# Binder notes: DUF167-domain-containing protein from *Exidia glandulosa*

Target sequence (possibly one domain of the full protein): MMRSRVAQAARKASAPSATATKLFVHVHPGSSRSALVLDSVVGDGDAGQLNVSARVTARAHDGEANDALRRLVAESLGVSRSRVSILRGEKSRDKIVAVDGMSHDDVVTVLSDT

Starting binder, an 88-residue minibinder: SEEETEEAKERIRRFARPFLEHMREKVRKEKDEGKKEELKRRLRDGERLVLIVLRLKAKKLGLSEEDGERLIEEFEREVEEILKELNQ

Modelled complex:
Amino acid sequence: MMRSRVAQAARKASAPSATATKLFVHVHPGSSRSALVLDSVVGDGDAGQLNVSARVTARAHDGEANDALRRLVAESLGVSRSRVSILRGEKSRDKIVAVDGMSHDDVVTVLSDT
Amino acid sequence: SEEETEEAKERIRRFARPFLEHMREKVRKEKDEGKKEELKRRLRDGERLVLIVLRLKAKKLGLSEEDGERLIEEFEREVEEILKELNQ
Repeated sequence: MMRSRVAQAARKASAPSATATKLFVHVHPGSSRSALVLDSVVGDGDAGQLNVSARVTARAHDGEANDALRRLVAESLGVSRSRVSILRGEKSRDKIVAVDGMSHDDVVTVLSDT
Repeated sequence: SEEETEEAKERIRRFARPFLEHMREKVRKEKDEGKKEELKRRLRDGERLVLIVLRLKAKKLGLSEEDGERLIEEFEREVEEILKELNQ
């Protein structure tokens, strides 16, 4: 079991929010291009709720848009698709997406730097 | 150009505005003294995240260091004014 000083430092740097970060996503299907944009940091009951707009070229019907969303989020954040899941709103344009292994700080940094 | 600079400033303010409006609503509604410290802590966490974004957006949009610092100070002053209402 690796509990080295490096692991302890990494846990301390990201531990309060390292398990999974939720994105509150509004999806725009059928867009001319793919884009993921951080719109605001507000939330009901959760301080620092990350509200995100996702433009996907896939059409609104079926799971094609959901697969496109997961790929877009994974590519935008530089994580494998297996770390991205849709927690709620699978059939809605308003979804909650979880990203495992990134803190809120990591997500806002990446999305604001791109 | 001056037009690009003013547009960049407005884009940055537009990002911050929903957070400030959210803060005002939460502070206005919170009457339970026992919950005020936790609310303040959560709002401070949100403020920290917004500041990360504002600093990065200022650099990416090409604002001078001075213009970026002034926008950050403007945001911080608004946050402090709102939090003073929580302590009343």

The structures and the outcomes below are both computed, not measured: they are what a structure prediction model leads us to expect, and real binding may differ.

The site on the target has three parts. One is a strand, L38 to G43, with mostly nonpolar side chains. Next to it is a loop, D44 to A47, which carries two acids, D44 and D46. The third is a helix face running from H104 to D113, where D105 and D113 add negative charge around V108 and T109.

The binder covers this site with two helices. On helix 1, F15 and P18 pack on the strand, H22 sits at V42 and G43, and K26 forms a salt bridge with D44. On helix 2, L49, V50, I52, V53 and L56 form a nonpolar stripe facing V41 and the target helix. R48 pairs with D105, and K60 reaches the target's end at T114.

Each round edits the working design, which changes only when the calculation favors the result.

## Round 1: R42S and L56V

Both edits are on helix 2 of the binder. R42 packs on the target's G45, and L56 packs on T109 and S112. The edited design is expected to be a stronger binder, so both edits are carried forward. S42 now makes a side-chain H-bond to the backbone of G45, and V56 packs on S112 and D113. Nearby, I52 gains T109, while K60 packs on D113 and gives up its H-bond to T114. A small polar side chain probably suits the loop better than a long charged one, though the round does not separate the two edits.

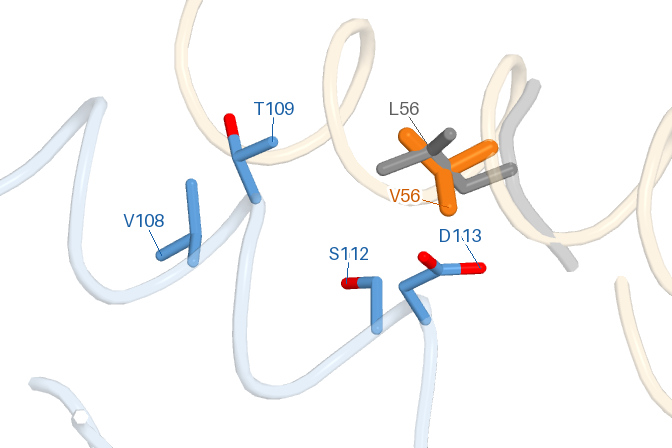
Close-up of L56V with target residues V108, T109, S112 and D113; the old side chain is gray, the new one orange and the target blue. These views use one predicted model apiece and draw its polar contacts as dashes; some don't hold up in repeat predictions, and the text doesn't count them.

## Round 2: F19Y and G46P

F19, on helix 1, packs on the target's V41 and V42. G46, near the start of helix 2, only grazes V41. With both changed, the design is expected to be a much weaker binder, and the working design stands. The model no longer places the binder reliably, so no new contacts can be read. Proline can disturb a helix, which may be part of the problem.

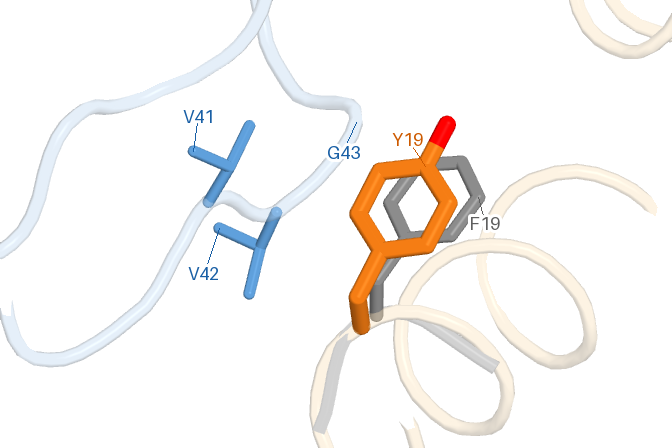
Close-up of F19Y, laid onto the earlier design's pose, with target residues V41, V42 and G43.

## Round 3: F15I, L43A, L49V and I52V

Four nonpolar side chains are edited together. F15 packs on L38, D39 and S40; L43 lightly touches G43; L49 packs on V41, H104 and D105; and I52 packs on D105, V108 and T109. The calculation strongly disfavors the set, and the working design is kept. The binder's position becomes uncertain. All four replacements are smaller, so a loss of nonpolar contact area is a likely cause, but the blame cannot be divided among them.

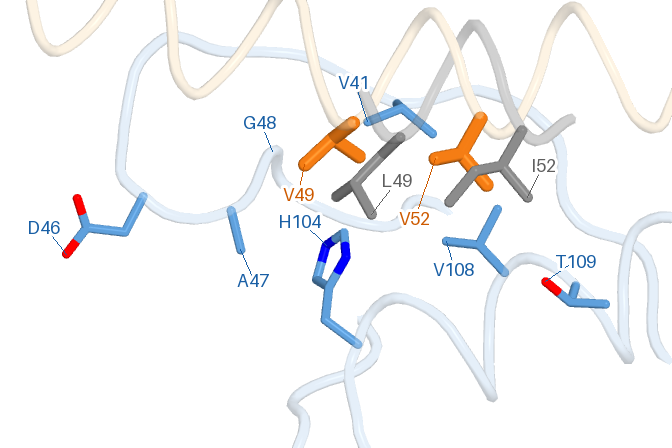
Close-up of L49V and I52V with target residues V41, D46, A47, G48, H104, V108 and T109.

## Round 4: K26R and K60Y

K26 holds its salt bridge with the target's D44. At the far end of the interface, K60 packs on D113 and makes a side-chain H-bond to that residue's backbone. The pair is expected to bind much more weakly, so neither edit is kept. R26 makes no lasting contact with the target, and Y60 still packs on D113 but loses the H-bond. Tyrosine lacks lysine's positive charge, a plausible handicap beside an acid. Arginine does carry that charge, so charge alone does not explain the lost contact at 26.

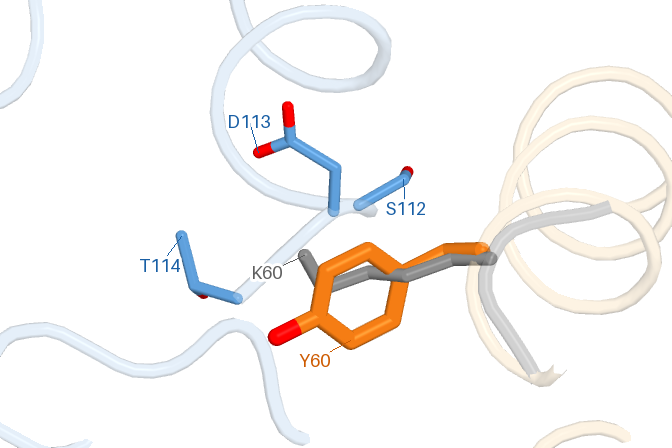
Close-up of K60Y with target residues S112, D113 and T114.

## Round 5: F15R and P18S

Both residues lie on helix 1 against the target's strand: F15 on L38, D39 and S40, and P18 on S40. This design is disfavored by the calculation, and by a wide margin, so the working design does not change. No dependable placement remains from which to read contacts. Arginine puts a charge where an aromatic ring had covered L38, which probably costs nonpolar packing.

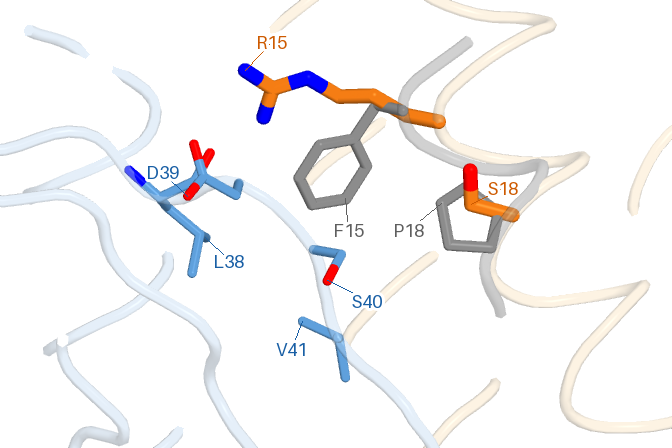
Close-up of F15R and P18S, laid onto the earlier design's pose, with target residues L38, D39, S40 and V41.

## Round 6: H22W and L49N

H22 packs on V42, G43 and D44, with a side-chain H-bond to the backbone of G43. L49 packs on V41, H104 and D105. Together the edits are expected to give a much weaker binder, and they are dropped. W22 keeps the packing but not the H-bond, while N49 trades its packing for a side-chain H-bond to the backbone of the target's G45. Elsewhere, S42 gains an H-bond to D44, but the salt bridges of K26 and R48 disappear, as does V50's packing on V41. Asparagine is polar and probably a poor stand-in for leucine against V41.

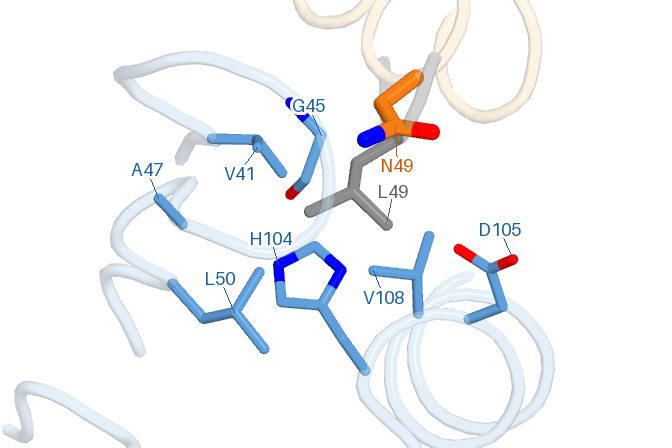
Close-up of L49N with target residues V41, G45, A47, L50, H104, D105 and V108.

## Round 7: V53I and K60M

V53 packs on the target's V108, and K60 both packs on D113 and H-bonds to its backbone. The calculation disfavors this pair heavily, and the working design remains. The predicted placement is too unsure to show what I53 or M60 would touch. Methionine carries no charge, so losing lysine's attraction to D113 may contribute; the effect of the slightly larger isoleucine is not isolated.

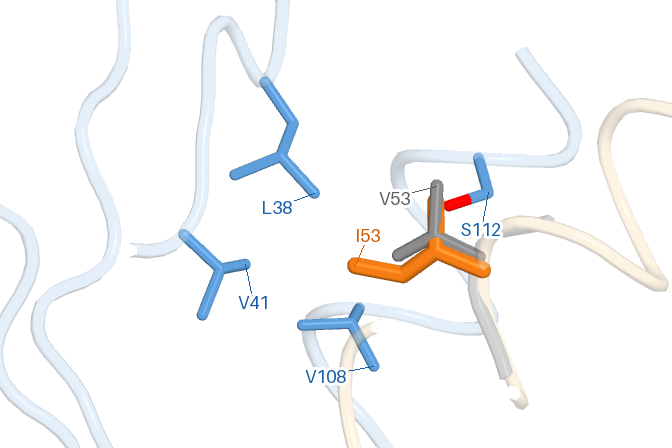
Close-up of V53I, laid onto the earlier design's pose, with target residues L38, V41, V108 and S112.

## Round 8: P18F, F19W, L43F and L49G

Three edits introduce aromatic rings, and the fourth removes a side chain. P18 packs on S40, F19 on V41 and V42, and L49 on V41, H104 and D105, while L43 has only slight contact with G43. The combination is expected to be a far weaker binder and goes no further. Its pose cannot be trusted. Glycine has no side chain to replace leucine's packing, which is a likely part of the loss, though the bulky rings may matter too.

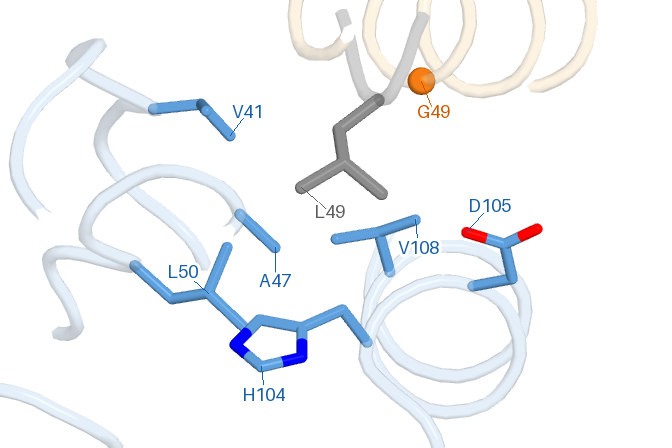
Close-up of L49G, laid onto the earlier design's pose, with target residues V41, A47, L50, H104, D105 and V108.

## Round 9: R48H, L49K, I52F and K57S

These four edits run along helix 2. R48 forms a salt bridge with D105, L49 packs on V41, H104 and D105, I52 packs on D105, V108 and T109, and K57 just reaches S112. The result is strongly disfavored by the calculation, leaving the working design in place. No new contacts can be assigned with any confidence. Lysine at 49 puts a charge against V41, where a nonpolar side chain had packed, and that is probably unfavorable.

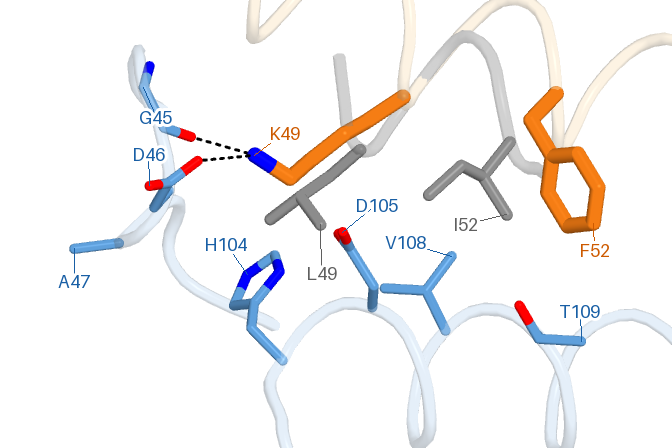
Close-up of L49K and I52F with target residues G45, D46, A47, H104, D105, V108 and T109.

## Round 10: K26D, L43M, D45L and V50T

K26 pairs with the target's D44. L43 has a marginal contact with G43, D45 lies close to D46 and A47, and V50 packs on V41. Changed together, they make a design expected to bind much more weakly, so all four are set aside. The model gives no settled arrangement. K26D places an acid near the acid D44, and repulsion between like charges is a reasonable suspect, although three other edits came with it.

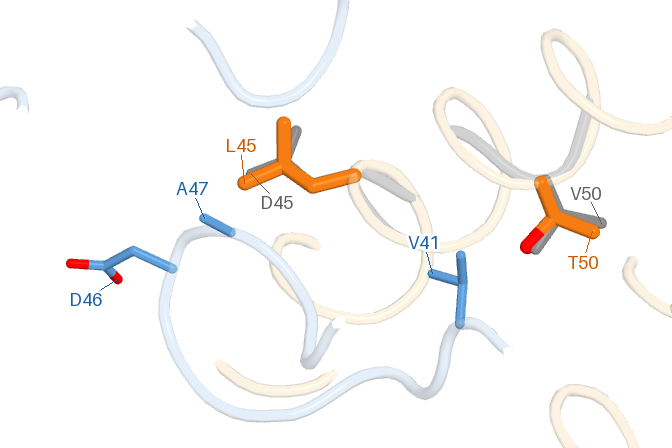
Close-up of D45L and V50T with target residues V41, D46 and A47.

## Round 11: R14D, D45G, E76K and E78G

Only one of these four residues is near the target: D45, which skims D46 and A47. R14 on helix 1, and E76 and E78 on helix 3, have no lasting contact with it. The design is favored by the calculation, and all four edits join the working design. The binder's G45 now comes close only to D46. R41 forms a salt bridge with D46, S42 packs on G43, and K26 exchanges its salt bridge for a side-chain H-bond to the backbone of G43. H22 loses both its packing and its H-bond at G43. Removing one acid from beside another may help, but the round does not isolate D45G.

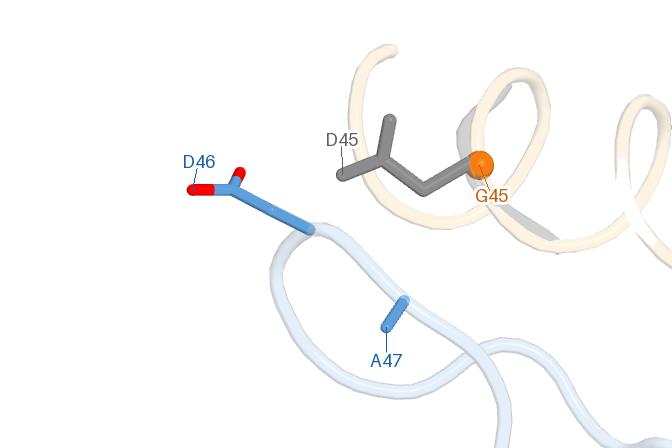
Close-up of D45G with target residues D46 and A47.

## Round 12: F15N and R48G

F15 now packs on L38, D39, S40 and V41, and R48 keeps its salt bridge with D105. With both edited, the design is expected to be a weaker binder, and the working design is retained. Neither N15 nor G48 holds a contact with the target. H22 recovers its packing and H-bond at G43, and L49 adds V108, but S42 no longer packs on G43. Asparagine is too small and polar to replace the ring's nonpolar packing, and glycine cannot supply a charge for D105; either could account for the loss.

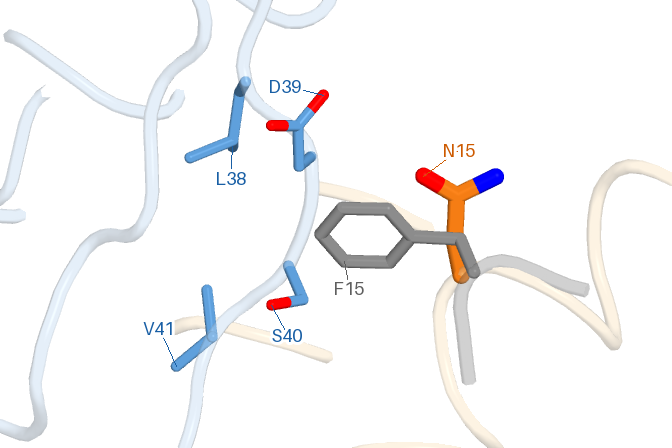
Close-up of F15N with target residues L38, D39, S40 and V41.

## Round 13: R48K, V50F, I52V and V53I

R48 pairs with D105, V50 packs on V41, I52 on D105, V108 and T109, and V53 on V108. The calculation disfavors this set by a large margin, and none of it is adopted. The interface can no longer be read reliably. R48K keeps the positive charge, so the more likely trouble is that three nonpolar side chains change size at once.

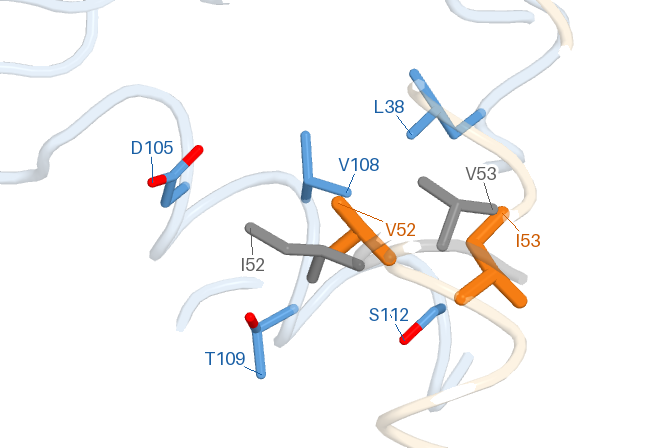
Close-up of I52V and V53I with target residues L38, D105, V108, T109 and S112.

## Round 14: S42R and G45K

S42 packs on G43 and D44 and H-bonds to the target's G45 through both its side chain and its backbone. The binder's G45 only skims D46. This pair is expected to be a much weaker binder, so S42 and G45 stay. R42 has just a faint contact with the target's G43 and G45, while K45 packs on A47. K26 returns to its salt bridge with D44 and drops its H-bond to G43. The larger arginine probably cannot replace the close contacts of serine.

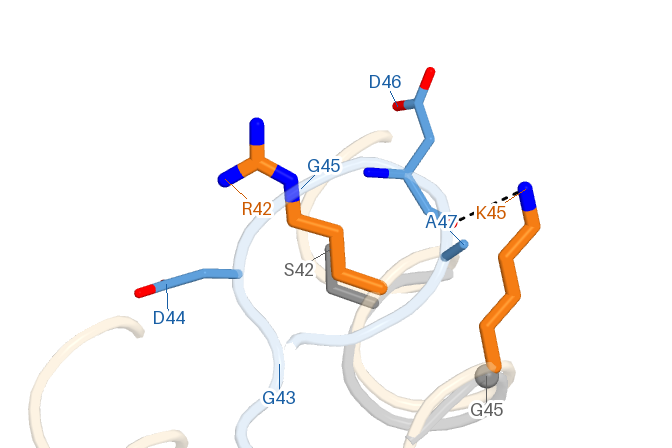
Close-up of S42R and G45K with target residues G43, D44, G45, D46 and A47.

## Round 15: R11E, K26R, K76E and N87D

K26 makes a side-chain H-bond to the backbone of the target's G43; the other three residues are away from the target. The design is heavily disfavored by the calculation, and the working design carries on. R26 makes the same H-bond, and H22 regains one to G43. However, R41 loses its salt bridge with D46, and S42 loses its packing on G43 and its backbone H-bond with G45. These losses fit a weaker interface, but the contacts do not explain so large a drop.

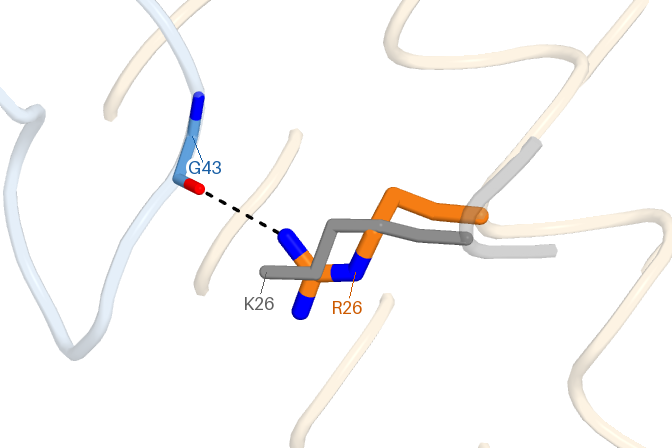
Close-up of K26R with target residue G43.

## Round 16: L49M and K57L

L49 packs on V41, H104 and D105, and K57 barely meets S112. Swapping both is expected to weaken binding greatly, so the working design is unchanged. M49 keeps all of leucine's contacts and adds V108, and K60 gains a side-chain H-bond to the backbone of T114. L57 has no stable contact, F15 loses D39, and V53 loses V108. These modest shifts do not account for the size of the result.

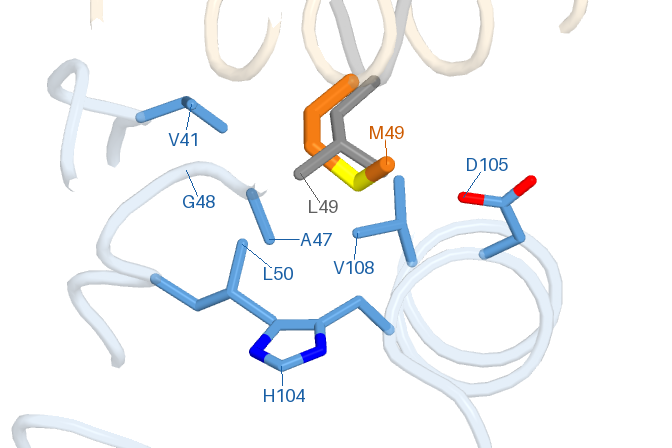
Close-up of L49M with target residues V41, A47, G48, L50, H104, D105 and V108.

## Round 17: F19M, S42G, G46K and R48Q

F19 packs on V41, S42 packs on G43 and D44 and H-bonds to G45, G46 lightly meets V41, and R48 pairs with D105. The four edits together are expected to give a much weaker binder, and they are discarded. The binder's placement is lost. Glutamine is uncharged and cannot form a salt bridge with D105, while glycine lacks the side chain that serine uses for its H-bond; both may contribute.

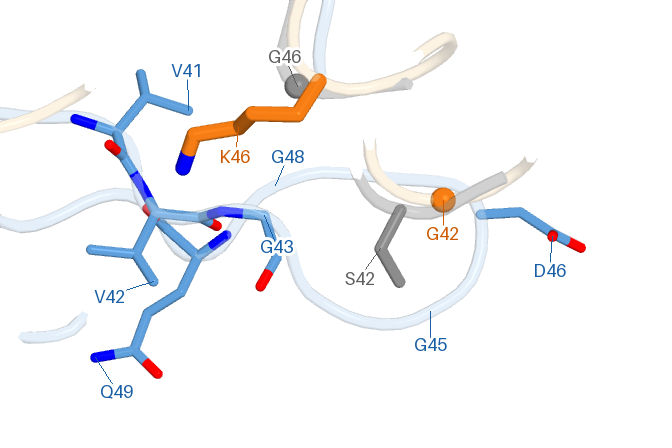
Close-up of S42G and G46K, laid onto the earlier design's pose, with target residues V41, V42, G43, G45, D46, G48 and Q49.

## Round 18: F19S and H22L

These helix 1 neighbors face the target's strand, with F19 packing on V41 and H22 on V42. The edited design is expected to be a stronger binder, and both edits are taken up. S19 makes a side-chain H-bond to the backbone of V41, and L22 packs on V42. K26 also packs on V42, R41 on D46 and L49 on A47, while S42 loses its backbone H-bond with G45 and I52 loses T109. Leucine is nonpolar and probably suits V42 better than histidine, but the two edits are not separated.

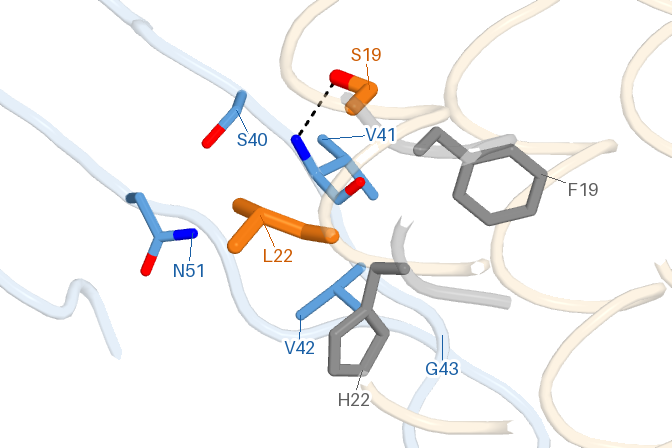
Close-up of F19S and H22L with target residues S40, V41, V42, G43 and N51.

## The final design

The design from Round 18 is the best overall, and the calculation favors it by a large margin over the start. It carries R14D, F19S, H22L, R42S, D45G, L56V, E76K and E78G.

Final binder sequence: SEEETEEAKERIRDFARPSLELMREKVRKEKDEGKKEELKRSLRGGERLVLIVLRVKAKKLGLSEEDGERLIEEFKRGVEEILKELNQ

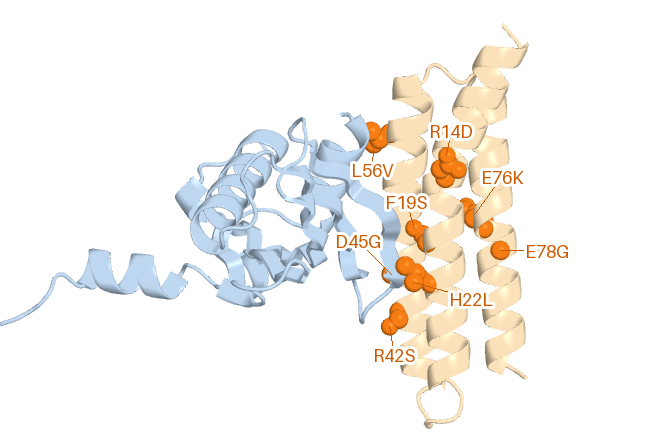
The whole final complex, with the target pale blue, the binder pale orange and the side chains that differ from the start shown as orange spheres.

## What this target wants from a binder

Every round changed at least two residues, so these lessons describe what the predictions favor, not the proven effect of any single edit.

Against the target's strand, they favor a large aromatic at binder position 15: F15 covers L38 to V41, and isoleucine, arginine and asparagine all appeared in weaker designs. Position 19 can be a small polar residue that H-bonds to V41, and position 22 a leucine on V42.

Around the acidic loop, they favor positive charge from K26 and R41, near D44 and D46. Arginine at 26 fared poorly twice, so lysine is the safer choice, although the contacts do not fully say why. Position 42 suits a small side chain that can H-bond to the target's G45, and position 45 does best as glycine. An acid at 26 is best avoided.

Facing the target's helix, R48 pairs with D105; every replacement tried there, even lysine, came in a weaker design. L49, V50, I52 and V53 form the nonpolar core against V41 and V108. Polar, charged, smaller and larger substitutes along this stripe all lost in company, and even L49M did, so its shapes are best left alone. At the far end, V56 is favored over leucine, and K60 sits well beside D113, where tyrosine and methionine both appeared in weaker designs.